Scientist: The target is cellulose synthase subunit D from Novosphingobium. Its site combines helices, strands and loops, with hydrophobic side chains beside exposed backbone.

The target sequence is: MKMESLMSARERAASSAFGHGLAILTAMTAAEIFTQASAEQAHGFYLATGRRLATIVDLTDVQELDDLAARANALWSGCGLGHVEFEAVDTGIRILHRGAPAALDGDRAGHWAQLLPALLVGAYDTWFRQLGSGPALTTRILREGGDTIELHHGG

The starting minibinder, 92 residues long, is: QSEHRDIIEVLKVERRRILRRMFRAIMEAGPELTAAVREYGTDAEREALDALLGADFEELGSESDDVDLEVLEDFVRGALAAGDAMERAARR

Here is the predicted structure of the unmutated complex.
């Protein structure tokens, strides 16, 4: 009980500190980028950041969407960036990303909220390209609302 | 049935559908774009064009699963690249 409780508290503290720290640094980076660059350049930077972030996830033996969701959610939970569910649909794959913080400490201008969708596009696009997608298919935002960002990978 | 599909198969179905649509649009744009692939394309892109021009266009427009996606994709990529090269040459 006490050993397991201590480990649980330590795991929560490390996860919280890492998640908040990454989110804060991301918000500060977003703000600085908007100060130094155009909105288009800022979106391109976050798209590239999302692509790079995707590469730290090992997709070995991923075959089904549930496998990809488990691998992606290990990343998202470790970063404090929410949770994803996938659904195969007639036109490709629907991507429901929930629970990413919409407002971060230190981000009063909302720069993070404006750029997070680009980061997600970069990540999901990279994963699907590694898993057999091609240049004819794209990843795009379908809608944003509340703590949910809905994307689609397909045509 | 559609009870279980892996990621590769889901993507393959949609890639085929989109690439066929793009191929049809390219062929309807006329022989100018086809000629551009012959002039500006790589050897692989020209081979892809030749393979597709030998195919039954009615079958390509159908639900057939026989089309080699790499061949179709190489042609579409070559056509888009050749079109871009033509536009750059026209602007200087």
């Amino acid at each position: 009980m006490k050993m397991e409780s201590l480990m649980s508290a330590r795991e929560r503290a490390a996860s919280s500190a890492f998640g908040h720290g990454l989110a804060i640094l991301t918000a500060m980076t977003a703000a600085e980028i908007f100060t130094q660059a155009s909105a288009e350049q800022a979106h391109g930077f976050y798209l590239a950041t999302g692509r790079r972030l995707a590469t730290i996830v090992d997709l070995t033996d991923v075959q089904e969407l549930d496998d990809l969701a488990a691998r992606a959610n290990a990343l998202w939970s470790g970063c404090g960036l929410g949770h994803v569910e996938f659904e195969a649909v007639d036109t490709g794959i629907r991507i429901l990303h929930r629970g990413a913080p919409a407002a971060l400490d230190g981000d009063r201008a909302g720069h993070w909220a404006q750029l997070l969708p680009a980061l997600l596009v970069g990540a999901y696009d990279t994963w699907f390209r590694q898993l057999g997608s091609g240049p004819a298919l794209t990843t795009r935002i379908l809608r944003e609302g509340g703590d949910t960002i809905e994307l689609h990978h397909g045509g | 049935q559609s009870e279980h599909r892996d990621i590769i198969e889901v993507l393959k179905v949609e890639r085929r559908r989109i690439l066929r649509r793009m191929f049809r649009a390219i062929m309807e744009a006329g022989p100018e774009l086809t000629a551009a692939v012959r002039e500006y394309g790589t050897d692989a892109e020209r081979e892809a064009l030749d393979a597709l021009l030998g195919a039954d266009f009615e079958e390509l427009g159908s639900e057939s699963d026989d089309v080699d996606l790499e061949v179709l994709e190489d042609f579409v990529r070559g056509a888009l690249a050749a079109g871009d090269a033509m536009e750059r040459a026209a602007r200087r």

Colleague: All the structures and outcomes here are computed, so they are plausible predictions that no measurement has confirmed.

Scientist: Each variant is compared with its parent, the best design so far. What about leucine in place of Ile18, which lies in the binder's first helix against target Gly155?

Colleague: Predicted affinity falls, and no reliable pose emerges. The two side chains are isomers, so branching next to the backbone may matter here.

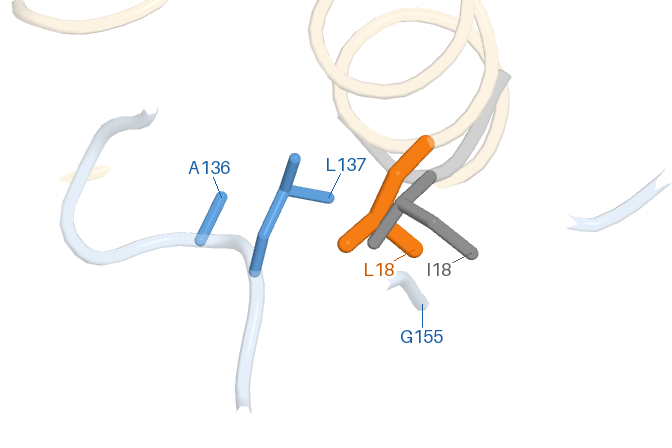
Leucine in place of Ile18, with the old side chain gray, the new one orange, and target Ala136, Leu137 and Gly155 blue. These views use one predicted model apiece and draw its polar contacts as dashes; the text goes by what most predictions agree on, which may be fewer bonds.

Scientist: And serine in place of Leu11, which reaches from that helix to target Ile93, Gly132 and Ser133?

Colleague: The modelled interaction gets weaker, and the binder's placement becomes uncertain. Small, polar serine probably cannot cover the hydrophobic surface that leucine shields from water.

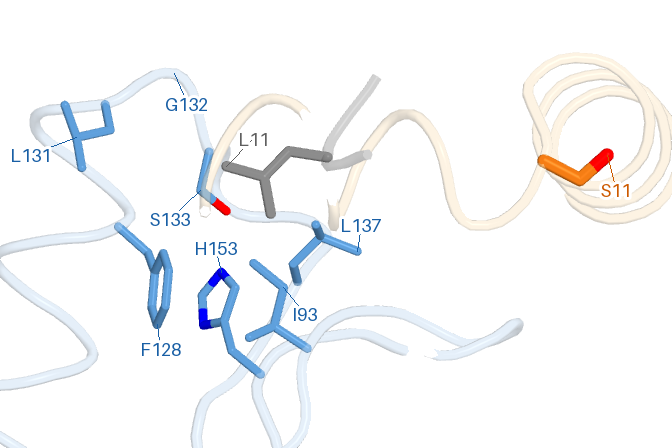
Serine in place of Leu11, overlaid on the parent's pose, near target Ile93, Phe128, Leu131 and Ser133.

Scientist: Take histidine in place of Arg15 with tryptophan in place of Met22, both in the first helix. Arg15 hydrogen-bonds to the backbone of target Gly132 and touches Ser133 and Leu137, while Met22 has no lasting contact.

Colleague: The pair is predicted to destabilize the complex, leaving no dependable pose. Histidine may lack arginine's reach, or tryptophan may be too bulky, but their effects cannot be separated.

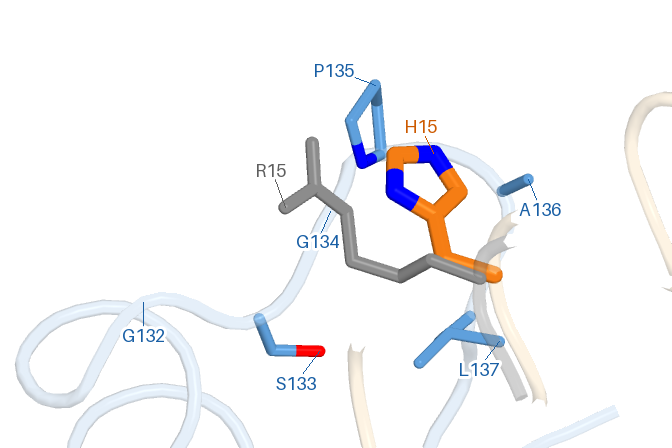
Histidine in place of Arg15, beside the target stretch from Gly132 to Leu137.

Scientist: What about phenylalanine in place of Ile7? Early in the first helix, Ile7 shares a backbone hydrogen bond with target Gln63 and nestles among it, Glu64, Leu65, Leu68, Phe128 and Leu131.

Colleague: Predicted affinity decreases. The new contacts are unresolved, but a rigid aromatic ring is probably too large for this pocket.

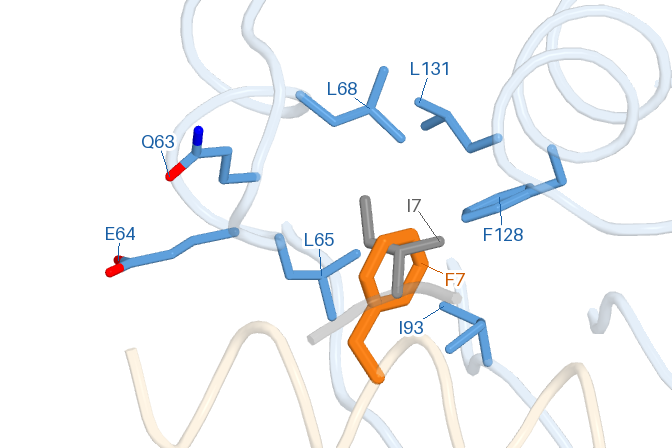
Phenylalanine in place of Ile7, with target Gln63, Leu65, Leu68, Phe128 and Leu131.

Scientist: Consider alanine in place of Glu14 with isoleucine in place of Glu73. Glu14, in the first helix, touches target Thr91 and Leu137 and hydrogen-bonds to Gly155's backbone. Glu73, in the fourth, rests on target Pro135.

Colleague: Predicted affinity is about the same, so the parent stays. Ala14 keeps the packing but loses the hydrogen bond, and Ile73 shifts to target Ala136. Binder Arg5 gains a backbone bond with target Leu65, and binder Val10 and Leu11 add packing while Arg15 and Leu19 lose some. These gains and losses may cancel.

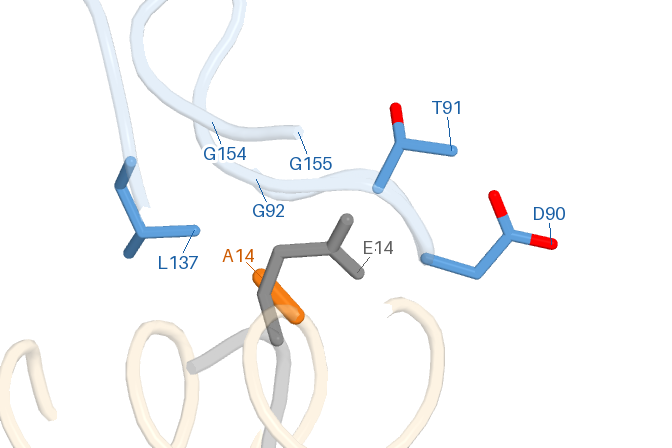
Alanine in place of Glu14, near target Thr91, Leu137 and Gly155.

Scientist: And valine in place of Ile7, in the pocket lined by target Leu65, Leu68, Phe128 and Leu131?

Colleague: Predicted affinity rises, and this variant becomes the parent. Val7 keeps the backbone bond and most of the packing, though it no longer leans on target Gln63 or Leu68. Binder Ser2 gains contacts with target Glu87 and Ala88, and binder Glu3 forms a backbone bond with target Asp66. One carbon fewer may let the neighbouring loop settle against the target.

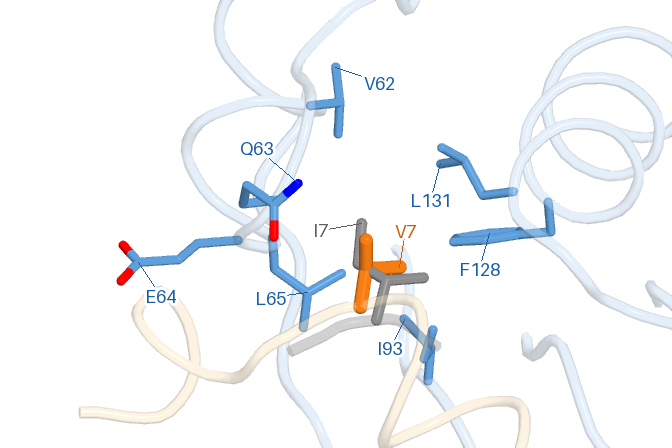
Valine in place of Ile7, among target Gln63, Leu65, Phe128 and Leu131.

Scientist: In that opening loop, what does glycine in place of His4 do? The histidine hydrogen-bonds to target Glu64 and Asp66.

Colleague: The modelled interaction holds roughly steady, and the change is not kept. Gly4 only grazes those residues, and binder Ser2 loses its contacts, which suggests these particular interactions add little.

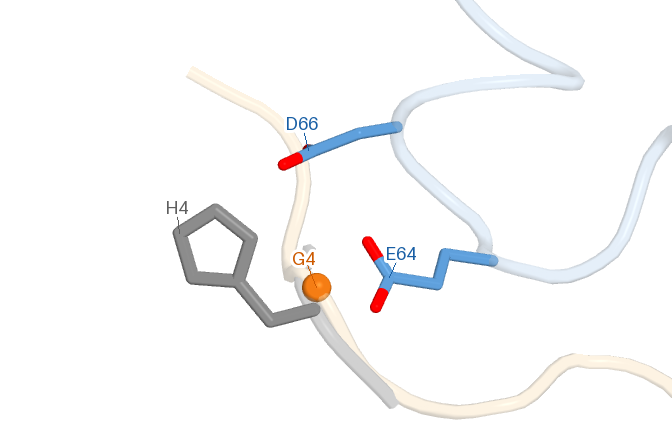
Glycine in place of His4, beside target Glu64 and Asp66.

Scientist: What about tyrosine in place of Val10, which sits in the first helix against target Ile93?

Colleague: That is predicted to destabilize the complex. No clear pose results, perhaps because the ring cannot fit where the helix approaches the target's strand.

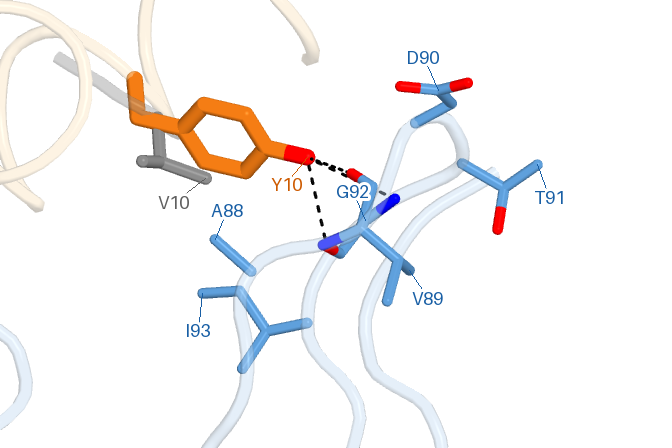
Tyrosine in place of Val10, beside target residues Ala88 to Ile93.

Scientist: Take arginine in place of Glu3 with lysine in place of Glu14. Glu3, in the loop, pairs its backbone with target Leu65 and Asp66. Glu14 still meets target Thr91, Leu137 and Gly155.

Colleague: Predicted affinity falls sharply, with no trustworthy placement. Both changes reverse a charge, and lysine may disrupt the bond to target Gly155, but neither can be blamed alone.

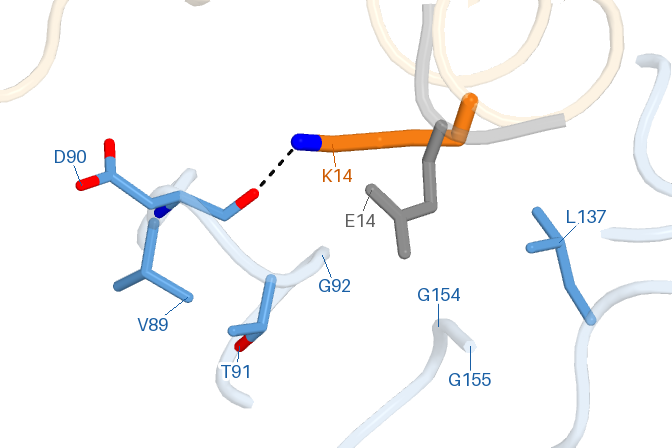
Lysine in place of Glu14, near target Thr91, Leu137 and Gly155.

Scientist: And arginine in place of Val7, which contacts target Glu64, Leu65, Phe128 and Leu131?

Colleague: The modelled interaction gets much weaker, and the pose is uncertain. Burying a long, charged side chain among hydrophobic ones is probably costly.

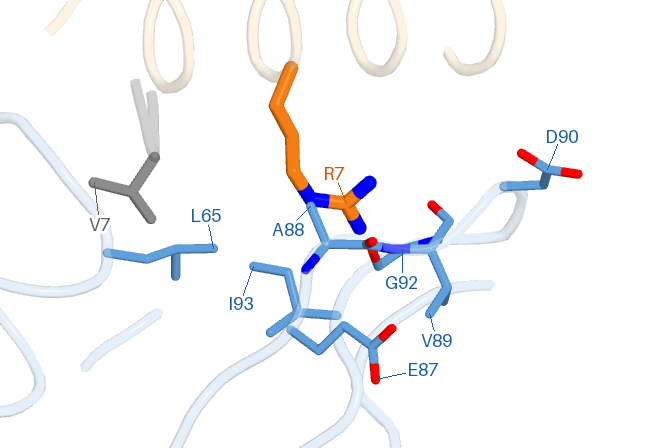
Arginine in place of Val7, overlaid on the parent's pose, with target Leu65, Glu87, Ala88 and Ile93.

Scientist: How does tryptophan in place of Glu73 fare, where the fourth helix touches target Pro135?

Colleague: Predicted affinity decreases steeply. There is no reliable pose to inspect, but the large indole ring may crowd that target loop.

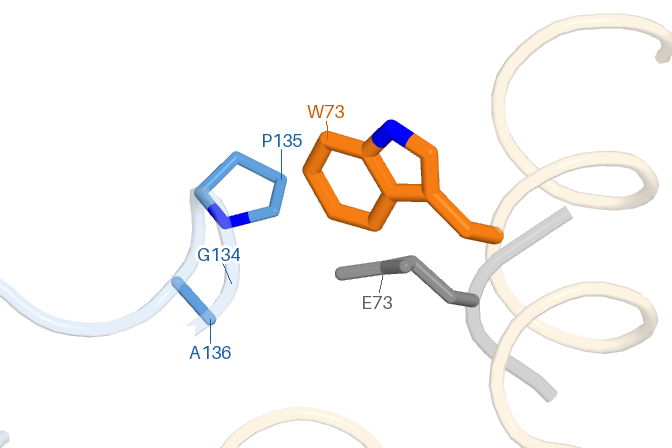
Tryptophan in place of Glu73, beside target Gly134, Pro135 and Ala136.

Scientist: What about methionine in place of Ser2, the loop residue that touches target Glu87 and hydrogen-bonds to Ala88's backbone?

Colleague: Predicted affinity hardly moves, so serine stays. Met2 finds no lasting partner, binder Glu3 and His4 lose some contacts, and binder Val7 gains one with target Gln63. The chain's tip seems able to rearrange at little cost.

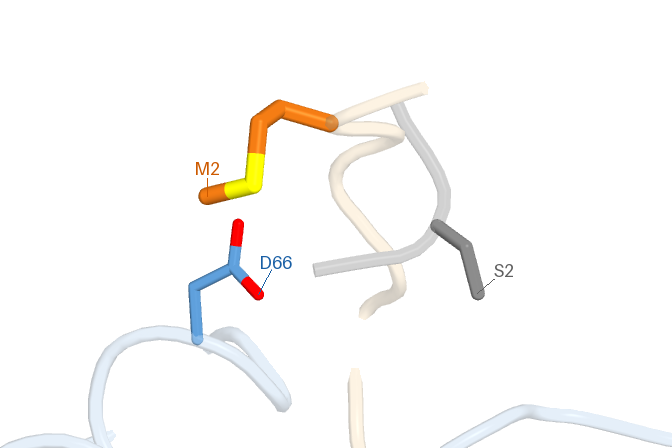
Methionine in place of Ser2, with the parent overlaid on the new pose, near target Asp66.

Scientist: Consider phenylalanine in place of Arg5 with aspartate in place of Arg15. Arg5, in the loop, shares a backbone bond with target Leu65 and touches Ala88. Arg15 bonds to target Gly132 and lies along Ser133, Gly134 and Leu137.

Colleague: Together they are predicted to destabilize the complex severely, and the binder has no settled position. Aspartate may be too short to replace arginine. That fits the histidine variant, though neither isolates position 15.

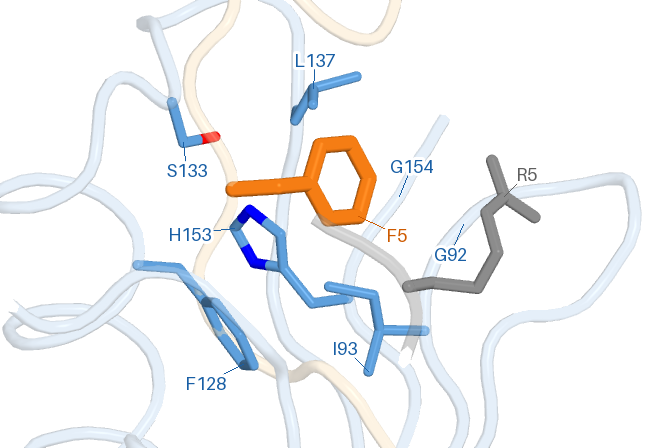
Phenylalanine in place of Arg5, overlaid on the parent's pose, with target Ile93, Phe128, Leu137 and His153.

Scientist: And glutamine in place of Arg77, a fourth-helix residue with no consistent target contact?

Colleague: The modelled interaction gets stronger, so Gln77 joins Val7 in the parent. It rests on target Pro135, while binder Glu14 and Ile18 gain contacts with target Gly92 and Leu137, respectively. A shorter, neutral side chain may sit more easily against the proline ring.

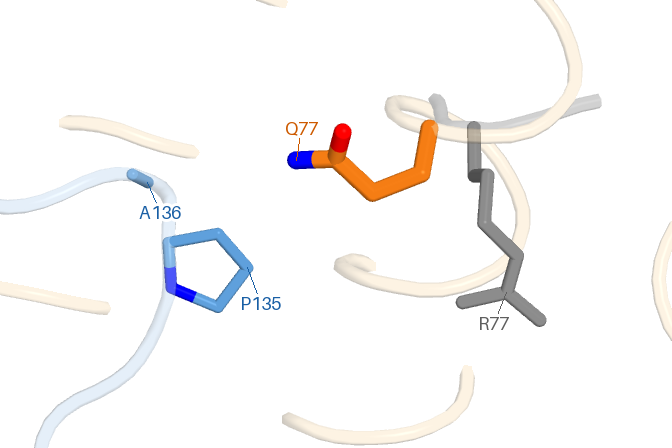
Glutamine in place of Arg77, beside target Pro135 and Ala136.

Scientist: What about valine in place of Ile18 with leucine in place of Ala82? Ile18 now touches target Leu137 and Gly155, while Ala82, in the fourth helix, has no regular target partner.

Colleague: Predicted affinity increases greatly, and both changes are carried forward. Val18 keeps only target Leu137, and Leu82 stays off the interface. Binder Met22 now reaches target Ala136, while binder Glu3 loses its packing against target Asp66. Valine may allow a closer fit and leucine may support the binder's fold, but the credit belongs to the pair.

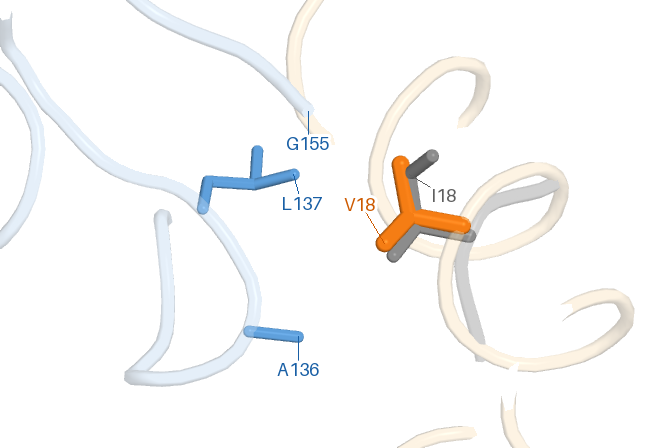
Valine in place of Ile18, near target Ala136, Leu137 and Gly155.

Scientist: And threonine in place of Glu73? In this parent, the glutamate touches target Pro135 and hydrogen-bonds to Ala136's backbone.

Colleague: Predicted affinity falls. Thr73 keeps the proline contact but loses the hydrogen bond, probably because it is too short. Extra packing by binder Ser2 and Glu3 apparently does not compensate.

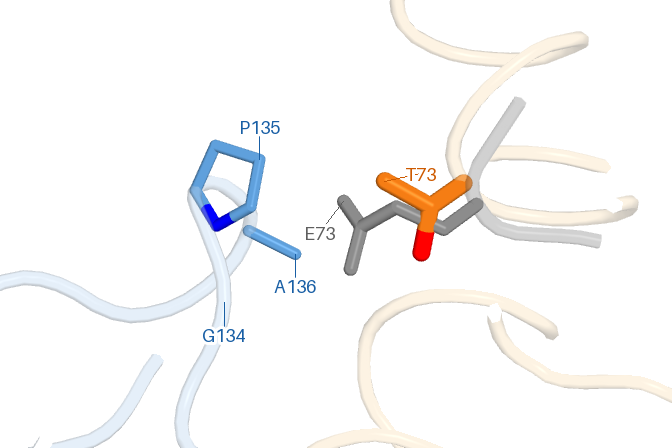
Threonine in place of Glu73, beside target Gly134, Pro135 and Ala136.

Scientist: What does glutamate in place of Val18 do, where valine leans on target Leu137?

Colleague: The modelled interaction gets weaker. Glu18 touches target Ala136, Leu137 and Gly155, and binder Arg17 gains a bond to target Asp90. However, binder Glu14 loses its bond to target Gly155, and binder Val10 leaves target Ala88. A second negative charge one helical turn from Glu14 may displace it, and probably suits the target's leucine poorly.

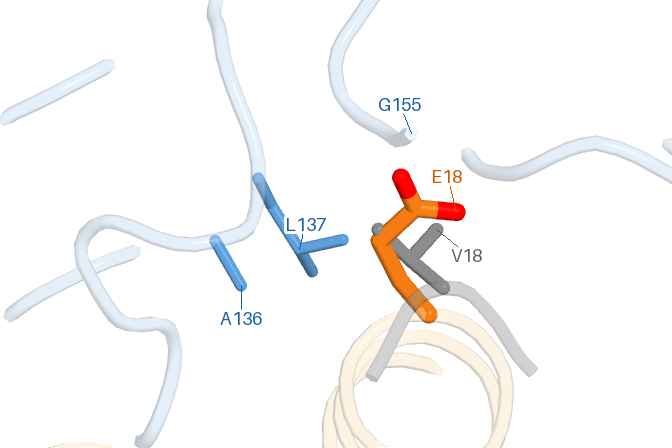
Glutamate in place of Val18, near target Ala136, Leu137 and Gly155.

Scientist: Which design comes out best overall?

Colleague: The one carrying Val7, Val18, Gln77 and Leu82. Its predicted affinity is far above that of the starting design, and its interface is modelled with confidence.

Its sequence is: QSEHRDVIEVLKVERRRVLRRMFRAIMEAGPELTAAVREYGTDAEREALDALLGADFEELGSESDDVDLEVLEDFVQGALALGDAMERAARR

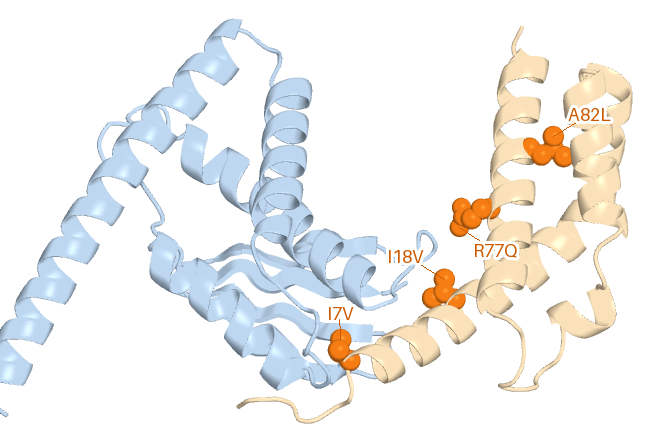
The whole final complex, with the target pale blue, the binder pale orange, and side chains that differ from the start as orange spheres.

Scientist: So what does this target want from a binder?

Colleague: The predictions favor a first helix with a compact hydrophobic face. That means valine at 7 against target Leu65, Phe128 and Leu131, valine at 10 and leucine at 11 over target Ile93, and valine at 18 on target Leu137, a gain seen only alongside binder Leu82. Binder Leu19 and Met22 extend that face to target Ala136.

Around it, they favor polar side chains with enough reach: Glu14 and Glu73 bonding to the backbone of target Gly155 and Ala136, Arg15 along target Ser133 and Leu137, and Gln77 on target Pro135. The binder's opening loop pairs its backbone with target Leu65 and Asp66, and tolerates the changes at positions 2 and 4.

They disfavor aromatic bulk at 7, 10 and 73, arginine at 7, serine at 11, leucine or glutamate at 18, and threonine at 73. Reversing the charges at 3 and 14 or replacing Arg15 also looks unfavorable, though that evidence comes only from paired changes.